Client: How does a nanobody grip a mostly helical surface where greasy side chains lie among charged ones? That is the problem on DNA polymerase III subunit delta from Anaerococcus sp.

The target, possibly a single domain, reads: DEIVTAEDVKDQLNEILNLNIFNLTDALSTKDGKRSIEVYETMRKSGEDLFMIYHMIIRQVRNLIGIKSLGSRGFNDSFMQKALGISPFELRKVKGFARNFSLEELFSLHDTLFDMEVRQKSGSFDMDLEIKILIGKIIK

The starting nanobody, numbered sequentially rather than by an antibody scheme, reads: EVQLVESGGGQVETGGSLRLSCQASGSISGVFFYAWFRQRPGKEREFVATIFTLGSPTTYGSSVKGRFTISRDNAKSTVYLQMNSLKPEDTAVYYCYAESRFRESWGQGTQVTVSS

Structure prediction before any mutation:
Amino acid sequence: DEIVTAEDVKDQLNEILNLNIFNLTDALSTKDGKRSIEVYETMRKSGEDLFMIYHMIIRQVRNLIGIKSLGSRGFNDSFMQKALGISPFELRKVKGFARNFSLEELFSLHDTLFDMEVRQKSGSFDMDLEIKILIGKIIK
Amino acid sequence: EVQLVESGGGQVETGGSLRLSCQASGSISGVFFYAWFRQRPGKEREFVATIFTLGSPTTYGSSVKGRFTISRDNAKSTVYLQMNSLKPEDTAVYYCYAESRFRESWGQGTQVTVSS
């Protein structure tokens, strides 16, 4: 199709936004506080959907817990890919990232995220503030 | 500790359906995810499906995707596996699994037999 459509523009924007999201989750996963804040603020100022950012952070924490827990139980890579729903490439990255976290730390993050989910449903909820608090907890 | 008890297994013809249940009890507030595994005759135990506590997303093994559905009933502390379009290859002992903060938990298994 020689005509550029609104859908074509949306596809390019989604690809750029996806790269920014992975930049954020990678920075969080390496505990790079300065980078994490810079990428998050850039995404926020660009009008990125904060709920999408929140859910991608949840996804990363789930992957980290899964890798750490399933790996310690002796499950192989093929199994972990299927159980977590991630590619071989992403599995390798997350396995590397998992070294930066203890299992105890990861379950503390799980508790925090669960509490955030509950509060999101029950009243006032400042997603920007909550994500900043979450970033601070992850990079510590 | 988390205790898991499966039920709902049995014999069914090819193309049929079964619904497995897994009742969870004990320290279930700390469960990170539930899963179903199966062990086919002569094979190693293999992954079937997961459901995560946070946000309740699910994943599936490639051989069951589109045919099996994992779900949770929080009020009953029960995990289900709806198995549709069953094939003889689905014959196995099916195990419920829970990953919690402190330890893994396995059920005792329930037999599913799919006849030609």

Consultant: Covering hydrophobic surface releases ordered water, but burying a charge costs energy unless a partner compensates. Every structure and outcome here is computed; none is measured. Each candidate is built on the incumbent, the best design so far, and compared with it.

Client: What does Thr53Ser/Thr59Trp do to the nanobody?

Consultant: It is inferior by the score, so the starting design stays. In CDR2, Thr59 hydrogen-bonds to the target's backbone at Lys82 and Ala83. Tryptophan gives up those bonds and rests on Ala83, Leu84 and Gly85. Position 53 only grazes the target either way, so I suspect the lost bonds, though the mutations come together.

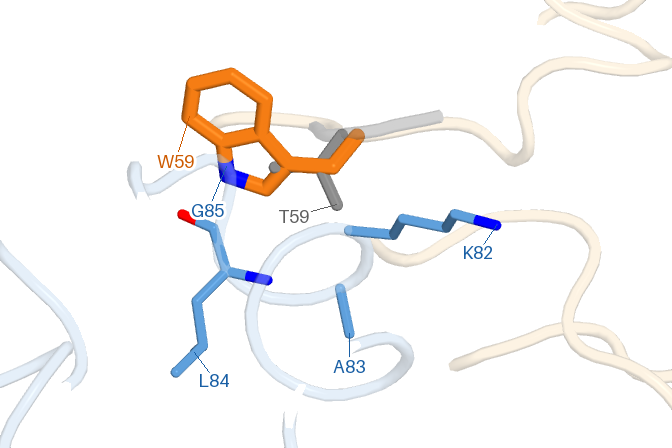
Thr59Trp beside target Lys82, Ala83, Leu84 and Gly85, with the old side chain gray, the new one orange and the target's residues blue. Throughout, dashed lines are the polar contacts of just the one model drawn; the discussion ignores those that don't recur across predictions.

Client: And Phe32Leu/Phe52Trp?

Consultant: Predicted binding is essentially unchanged, and neither is kept. In CDR1, the smaller Leu32 holds the target's Phe107 and His110 but lets go of Arg62 and Ile65. In CDR2, Trp52 adds target Gly66 to the Arg62 and Leu84 that phenylalanine covers. Loss and gain may cancel.

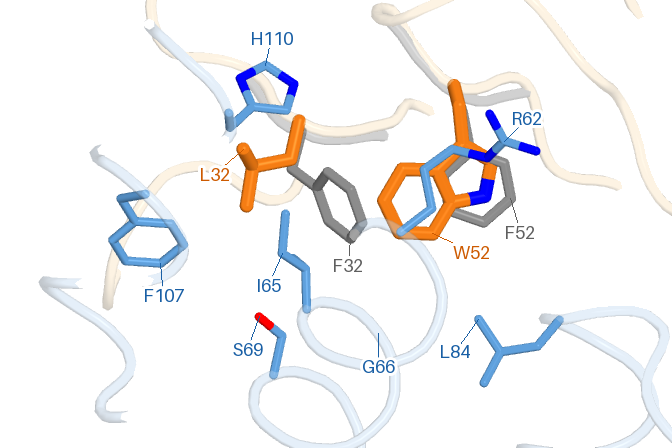
Phe32Leu/Phe52Trp with target Arg62, Ile65, Gly66, Leu84, Phe107 and His110.

Client: What about Glu99Leu in CDR3?

Consultant: This mutation is expected to enhance affinity greatly, and it gives us a new incumbent. Glutamate hydrogen-bonds to the target's Ser69 and forms a salt bridge with Arg73; leucine instead lies against Leu70 and Arg73. The binder's Glu104 loses its bridge to Arg73 as well. I infer that hydrophobic cover is worth more here than polar bonds that require stripping water from a carboxylate.

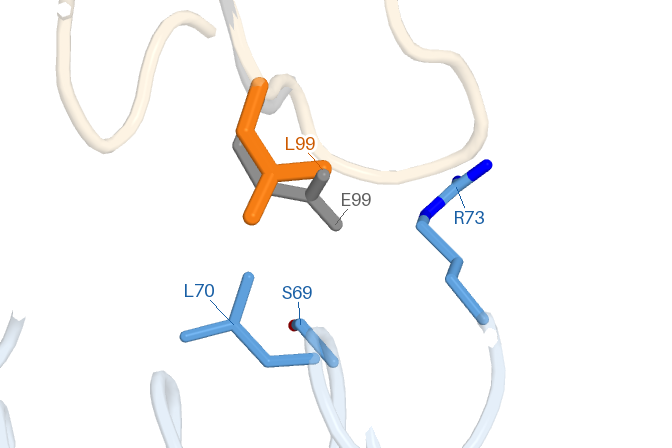
Glu99Leu with target Ser69, Leu70 and Arg73.

Client: How does Pro57Leu fare?

Consultant: The score is about level, so proline stays. Either residue at this CDR2 position leans on the target's Arg62, and the binder's Phe52 picks up target Ala83 without evident benefit. Proline's rigid ring seems dispensable.

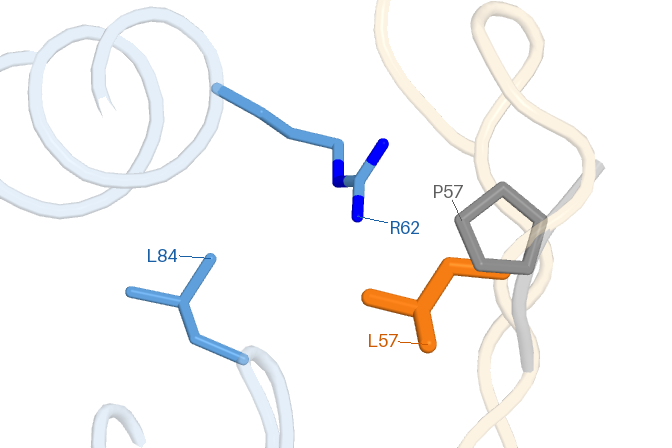
Pro57Leu with target Arg62 and Leu84.

Client: And Leu54Asn/Glu104Gln?

Consultant: Predicted binding is sharply reduced, and the pair is dropped. Leu54 in CDR2 nestles among the target's Ile58, His110 and Leu113, with a backbone hydrogen bond to Arg62. Asparagine retains only His110, to which it hydrogen-bonds. Position 104 in CDR3 touches target Arg73 before and after, so the lost hydrophobic packing is the likelier cause, although it is not isolated.

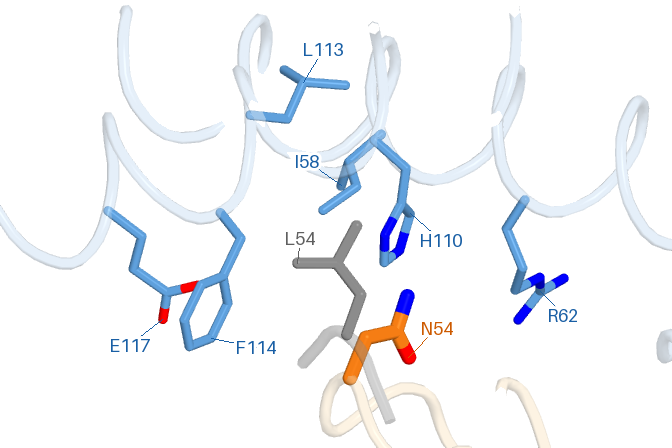
Leu54Asn with target Ile58, Arg62, His110 and Leu113.

Client: What happens with Gly30Leu/Phe32Tyr/Gly55Lys/Arg103Trp?

Consultant: Predicted binding hardly moves, and the incumbent stands. Tyr32 adds hydrogen bonds to the target's backbone at Arg62 and Gly66 but loses His110. Where Gly55 only brushes target Glu117, lysine reaches His55, Ile58 and Glu117, hydrogen-bonding to Gln120 and, through its backbone, to Glu117. Leu30 finds no lasting partner, and Trp103, like the arginine, skims target Arg73. The contacts don't explain why these additions bring no net gain.

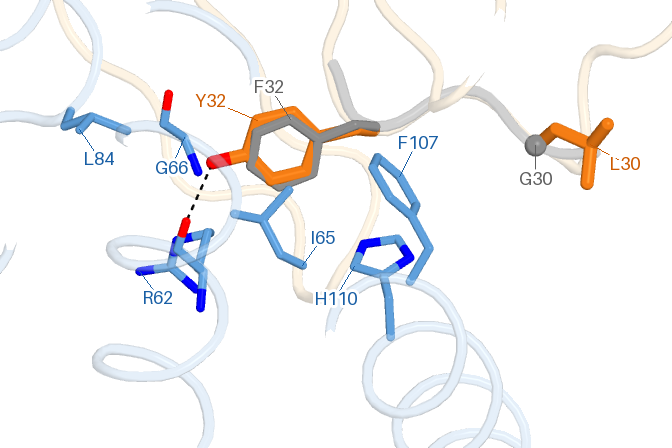
Phe32Tyr and Gly30Leu with target Arg62, Ile65, Gly66, Phe107 and His110.

Client: What does Thr59Trp do by itself?

Consultant: It is far inferior by the score, so threonine remains. Tryptophan hydrogen-bonds to the target's Leu84 backbone and lies on Leu84 and Gly85, but again forfeits the bonds to Lys82 and Ala83. This time the mutation is isolated. A small hydroxyl-bearing side chain apparently fits this helix end in a way a bulky ring cannot.

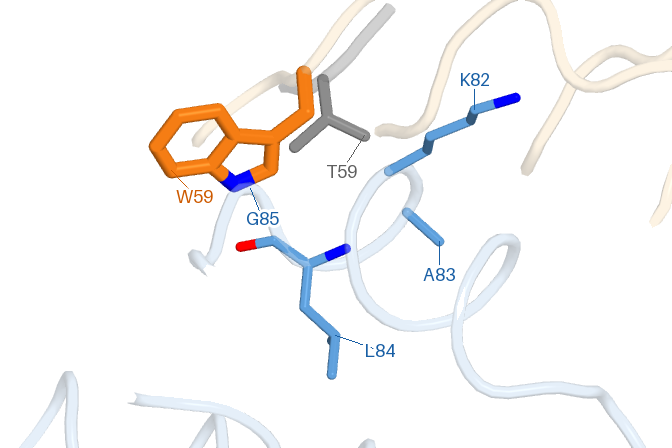
Thr59Trp with target Lys82, Ala83, Leu84 and Gly85.

Client: And Phe33Met/Glu104Asp?

Consultant: Predicted binding is improved, and both are carried forward. Met33 in CDR1 touches the target's Leu70, as phenylalanine does. The shorter Asp104 makes a salt bridge with target Arg73 that glutamate lacks in the incumbent. Meanwhile the binder's Tyr97 gains target Phe75, and Leu99 exchanges Arg73 for Ser69. The bridge may help, but neither mutation can take sole credit.

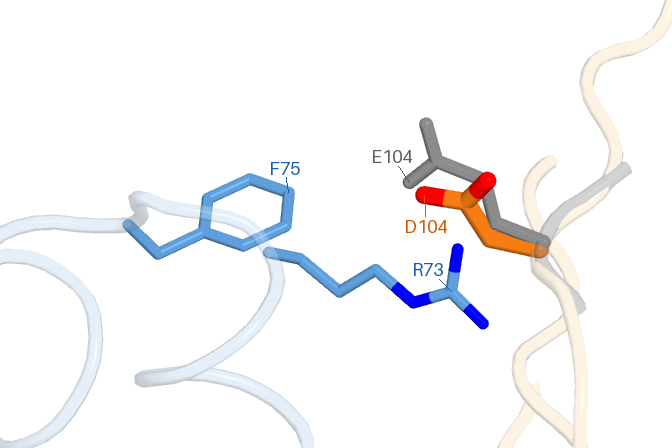
Glu104Asp with target Arg73 and Phe75.

Client: How about Phe52Trp alone?

Consultant: The score stays much the same, so it is not adopted. The larger ring extends from the target's Arg62 and Leu84 to Gly66, Leu70 and Ala83, hydrogen-bonding to the Ala83 backbone. However, the binder's Phe32 loses Arg62 and Gly66, and Met33 loses Leu70. Tryptophan may largely be taking over surface its neighbours already cover.

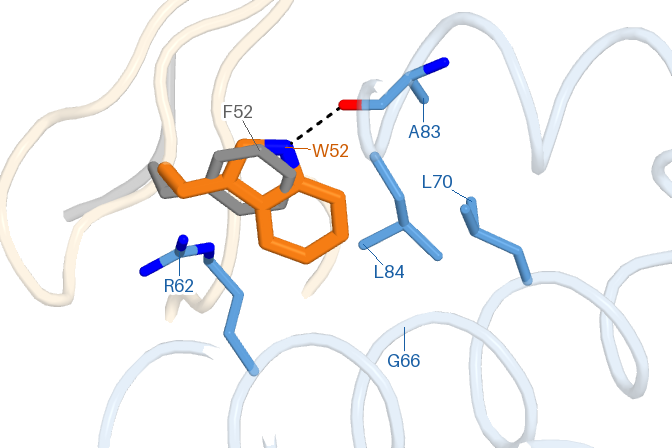
Phe52Trp with target Arg62, Gly66, Leu70, Ala83 and Leu84.

Client: And Arg103Gly?

Consultant: No appreciable change in affinity is predicted, and arginine stays. This CDR3 side chain scarcely reaches the target's Arg73, and glycine makes no consistent contact, so there is probably little to lose.

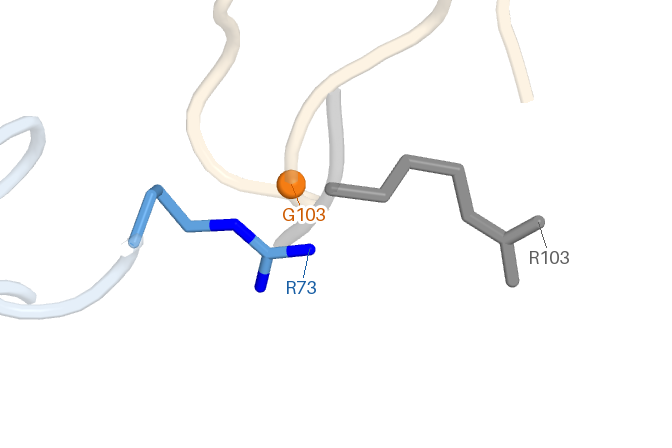
Arg103Gly with target Arg73.

Client: What about Gly30Asp?

Consultant: It scores on a par with the incumbent and is set aside. Glycine and aspartate both just graze the target's Phe107. Position 30 in CDR1 seems too peripheral for its charge to matter.

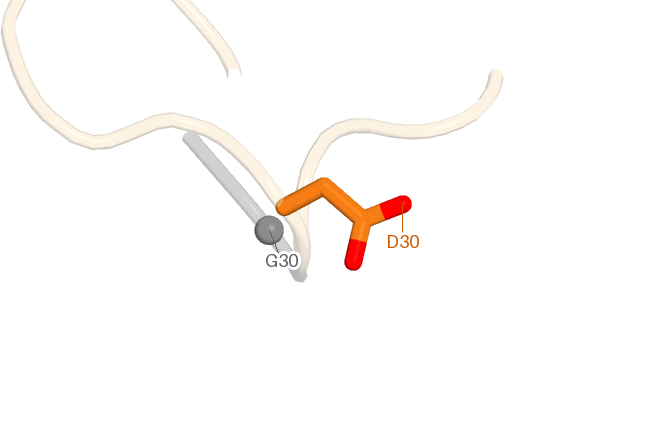
Gly30Asp, with no target residue near enough to be drawn.

Client: And Phe32Glu?

Consultant: That is expected to reduce affinity, so it is not kept. Phenylalanine spans the target's Arg62, Ile65, Gly66, Phe107 and His110; glutamate holds only Ile65 and Phe107, without a salt bridge. Since candidates with leucine or tyrosine here hold level, an unpaired charge against hydrophobic surface is the probable trouble.

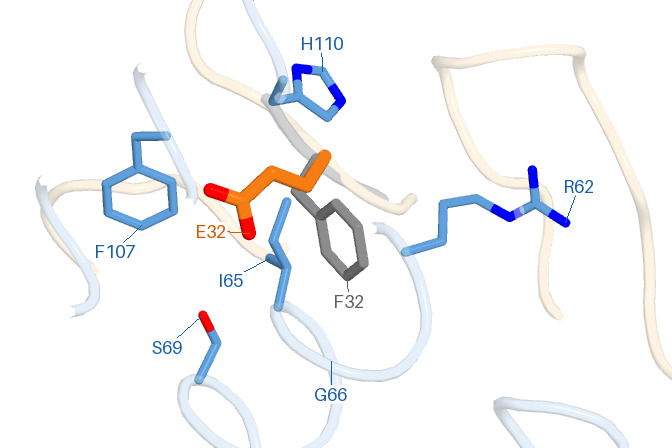
Phe32Glu with target Arg62, Ile65, Gly66, Phe107 and His110.

Client: What comes of Phe32Leu/Phe52Trp/Gly55Asp/Pro57Phe?

Consultant: The candidate is superior by the score and becomes the incumbent. Leu32 retreats to the target's Ile65 and Phe107, while Trp52 covers Arg62, Gly66, Leu70, Ala83 and Leu84 and bonds to the Ala83 backbone. Asp55, replacing a nearly idle glycine, touches target Ile58 and forms a salt bridge with Arg62, on which Phe57 rests as proline does. The binder's Thr50 and Thr53 gain hydrogen bonds to the Ala83 backbone and His110, respectively. The first two mutations are neutral together on the starting design, which makes enclosing Arg62 an attractive explanation, but nothing isolates it.

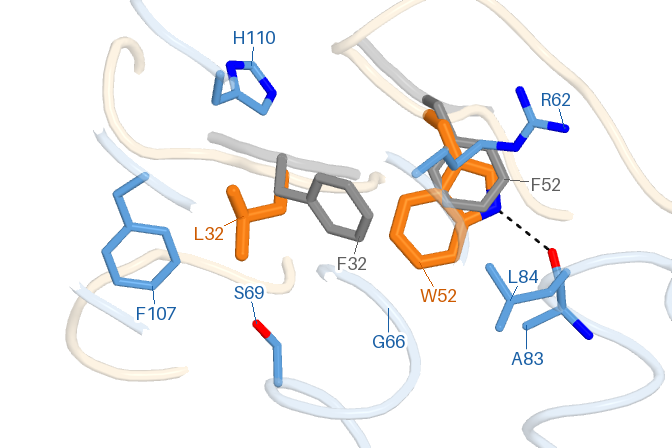
Phe32Leu and Phe52Trp with target Arg62, Gly66, Ala83, Leu84 and Phe107.

Client: And Thr50Gln/Leu54Tyr?

Consultant: Predicted binding is reduced, and neither is retained. Gln50 in CDR2 preserves threonine's hydrogen bond to the target's Ala83 backbone. Tyr54 bonds to the target's Ile58 backbone but gives up leucine's packing against Val61 and Arg62, and the binder's Trp52 loses Leu70 and Ala83. Either larger side chain could be unsettling the loop.

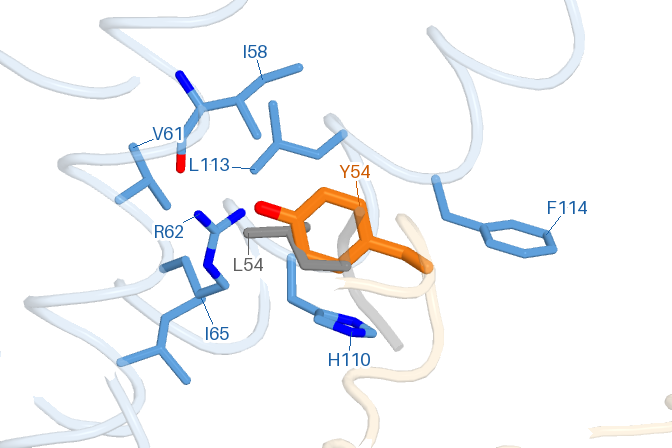
Leu54Tyr with target Ile58, Val61, Arg62, His110 and Leu113.

Client: What about Leu54His?

Consultant: The score is inferior, so leucine stays. Histidine keeps the target's Arg62, His110 and Leu113 but misses Ile58 and Val61. The binder's Trp52 again loses Leu70 and Ala83, and Thr53 loses its bond to His110. Taken with the asparagine and tyrosine candidates, this suggests a pocket suited to a branched aliphatic side chain.

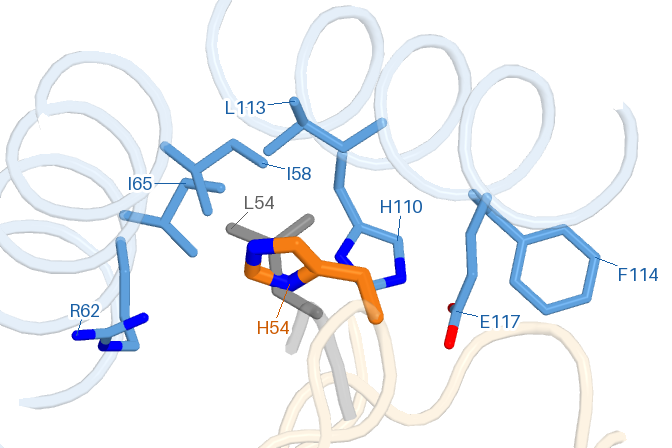
Leu54His with target Ile58, Arg62, His110 and Leu113.

Client: Which design is best overall?

Consultant: The one carrying Phe32Leu/Phe33Met/Phe52Trp/Gly55Asp/Pro57Phe/Glu99Leu/Glu104Asp. It is far superior to the start by the score, and its interface is predicted with confidence.

Its sequence is: EVQLVESGGGQVETGGSLRLSCQASGSISGVLMYAWFRQRPGKEREFVATIWTLDSFTTYGSSVKGRFTISRDNAKSTVYLQMNSLKPEDTAVYYCYALSRFRDSWGQGTQVTVSS

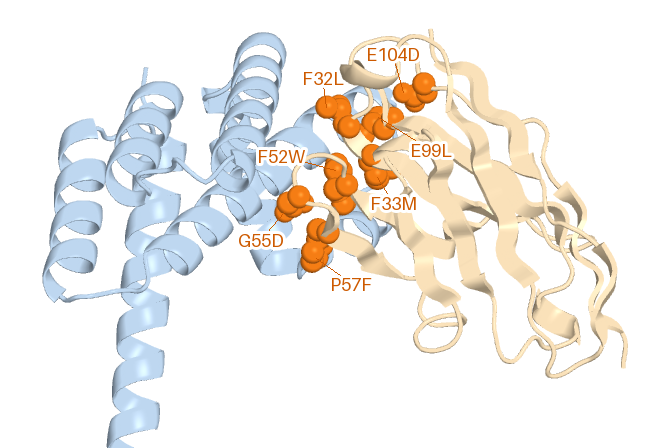
The whole final complex, target pale blue and binder pale orange, with side chains that differ from the start as orange spheres.

Client: So what does this target want from a binder?

Consultant: The predictions favor leucine at binder position 99, against the target's Leu70 and Arg73, and at 54, among Ile58, Val61 and Leu113. They favor threonine at 59, bonding to the target's Lys82 and Ala83 backbone, and an uncharged, largely hydrophobic residue at 32, over Ile65 and Phe107. The binder's Trp52, Asp55 and Phe57 suit target Arg62 as a group, with individual benefits unproven.

The binder's Phe37, Phe47 and Tyr97 cover the target's Phe75 and Phe79 patch, and Arg101 pairs with target Asp111, though no candidate tests them. Binder positions 30 and 103 appear tolerant. The predictions argue against glutamate at 32 or 99, polar or aromatic replacements at 54, and tryptophan at 59, even where these offer hydrogen bonds.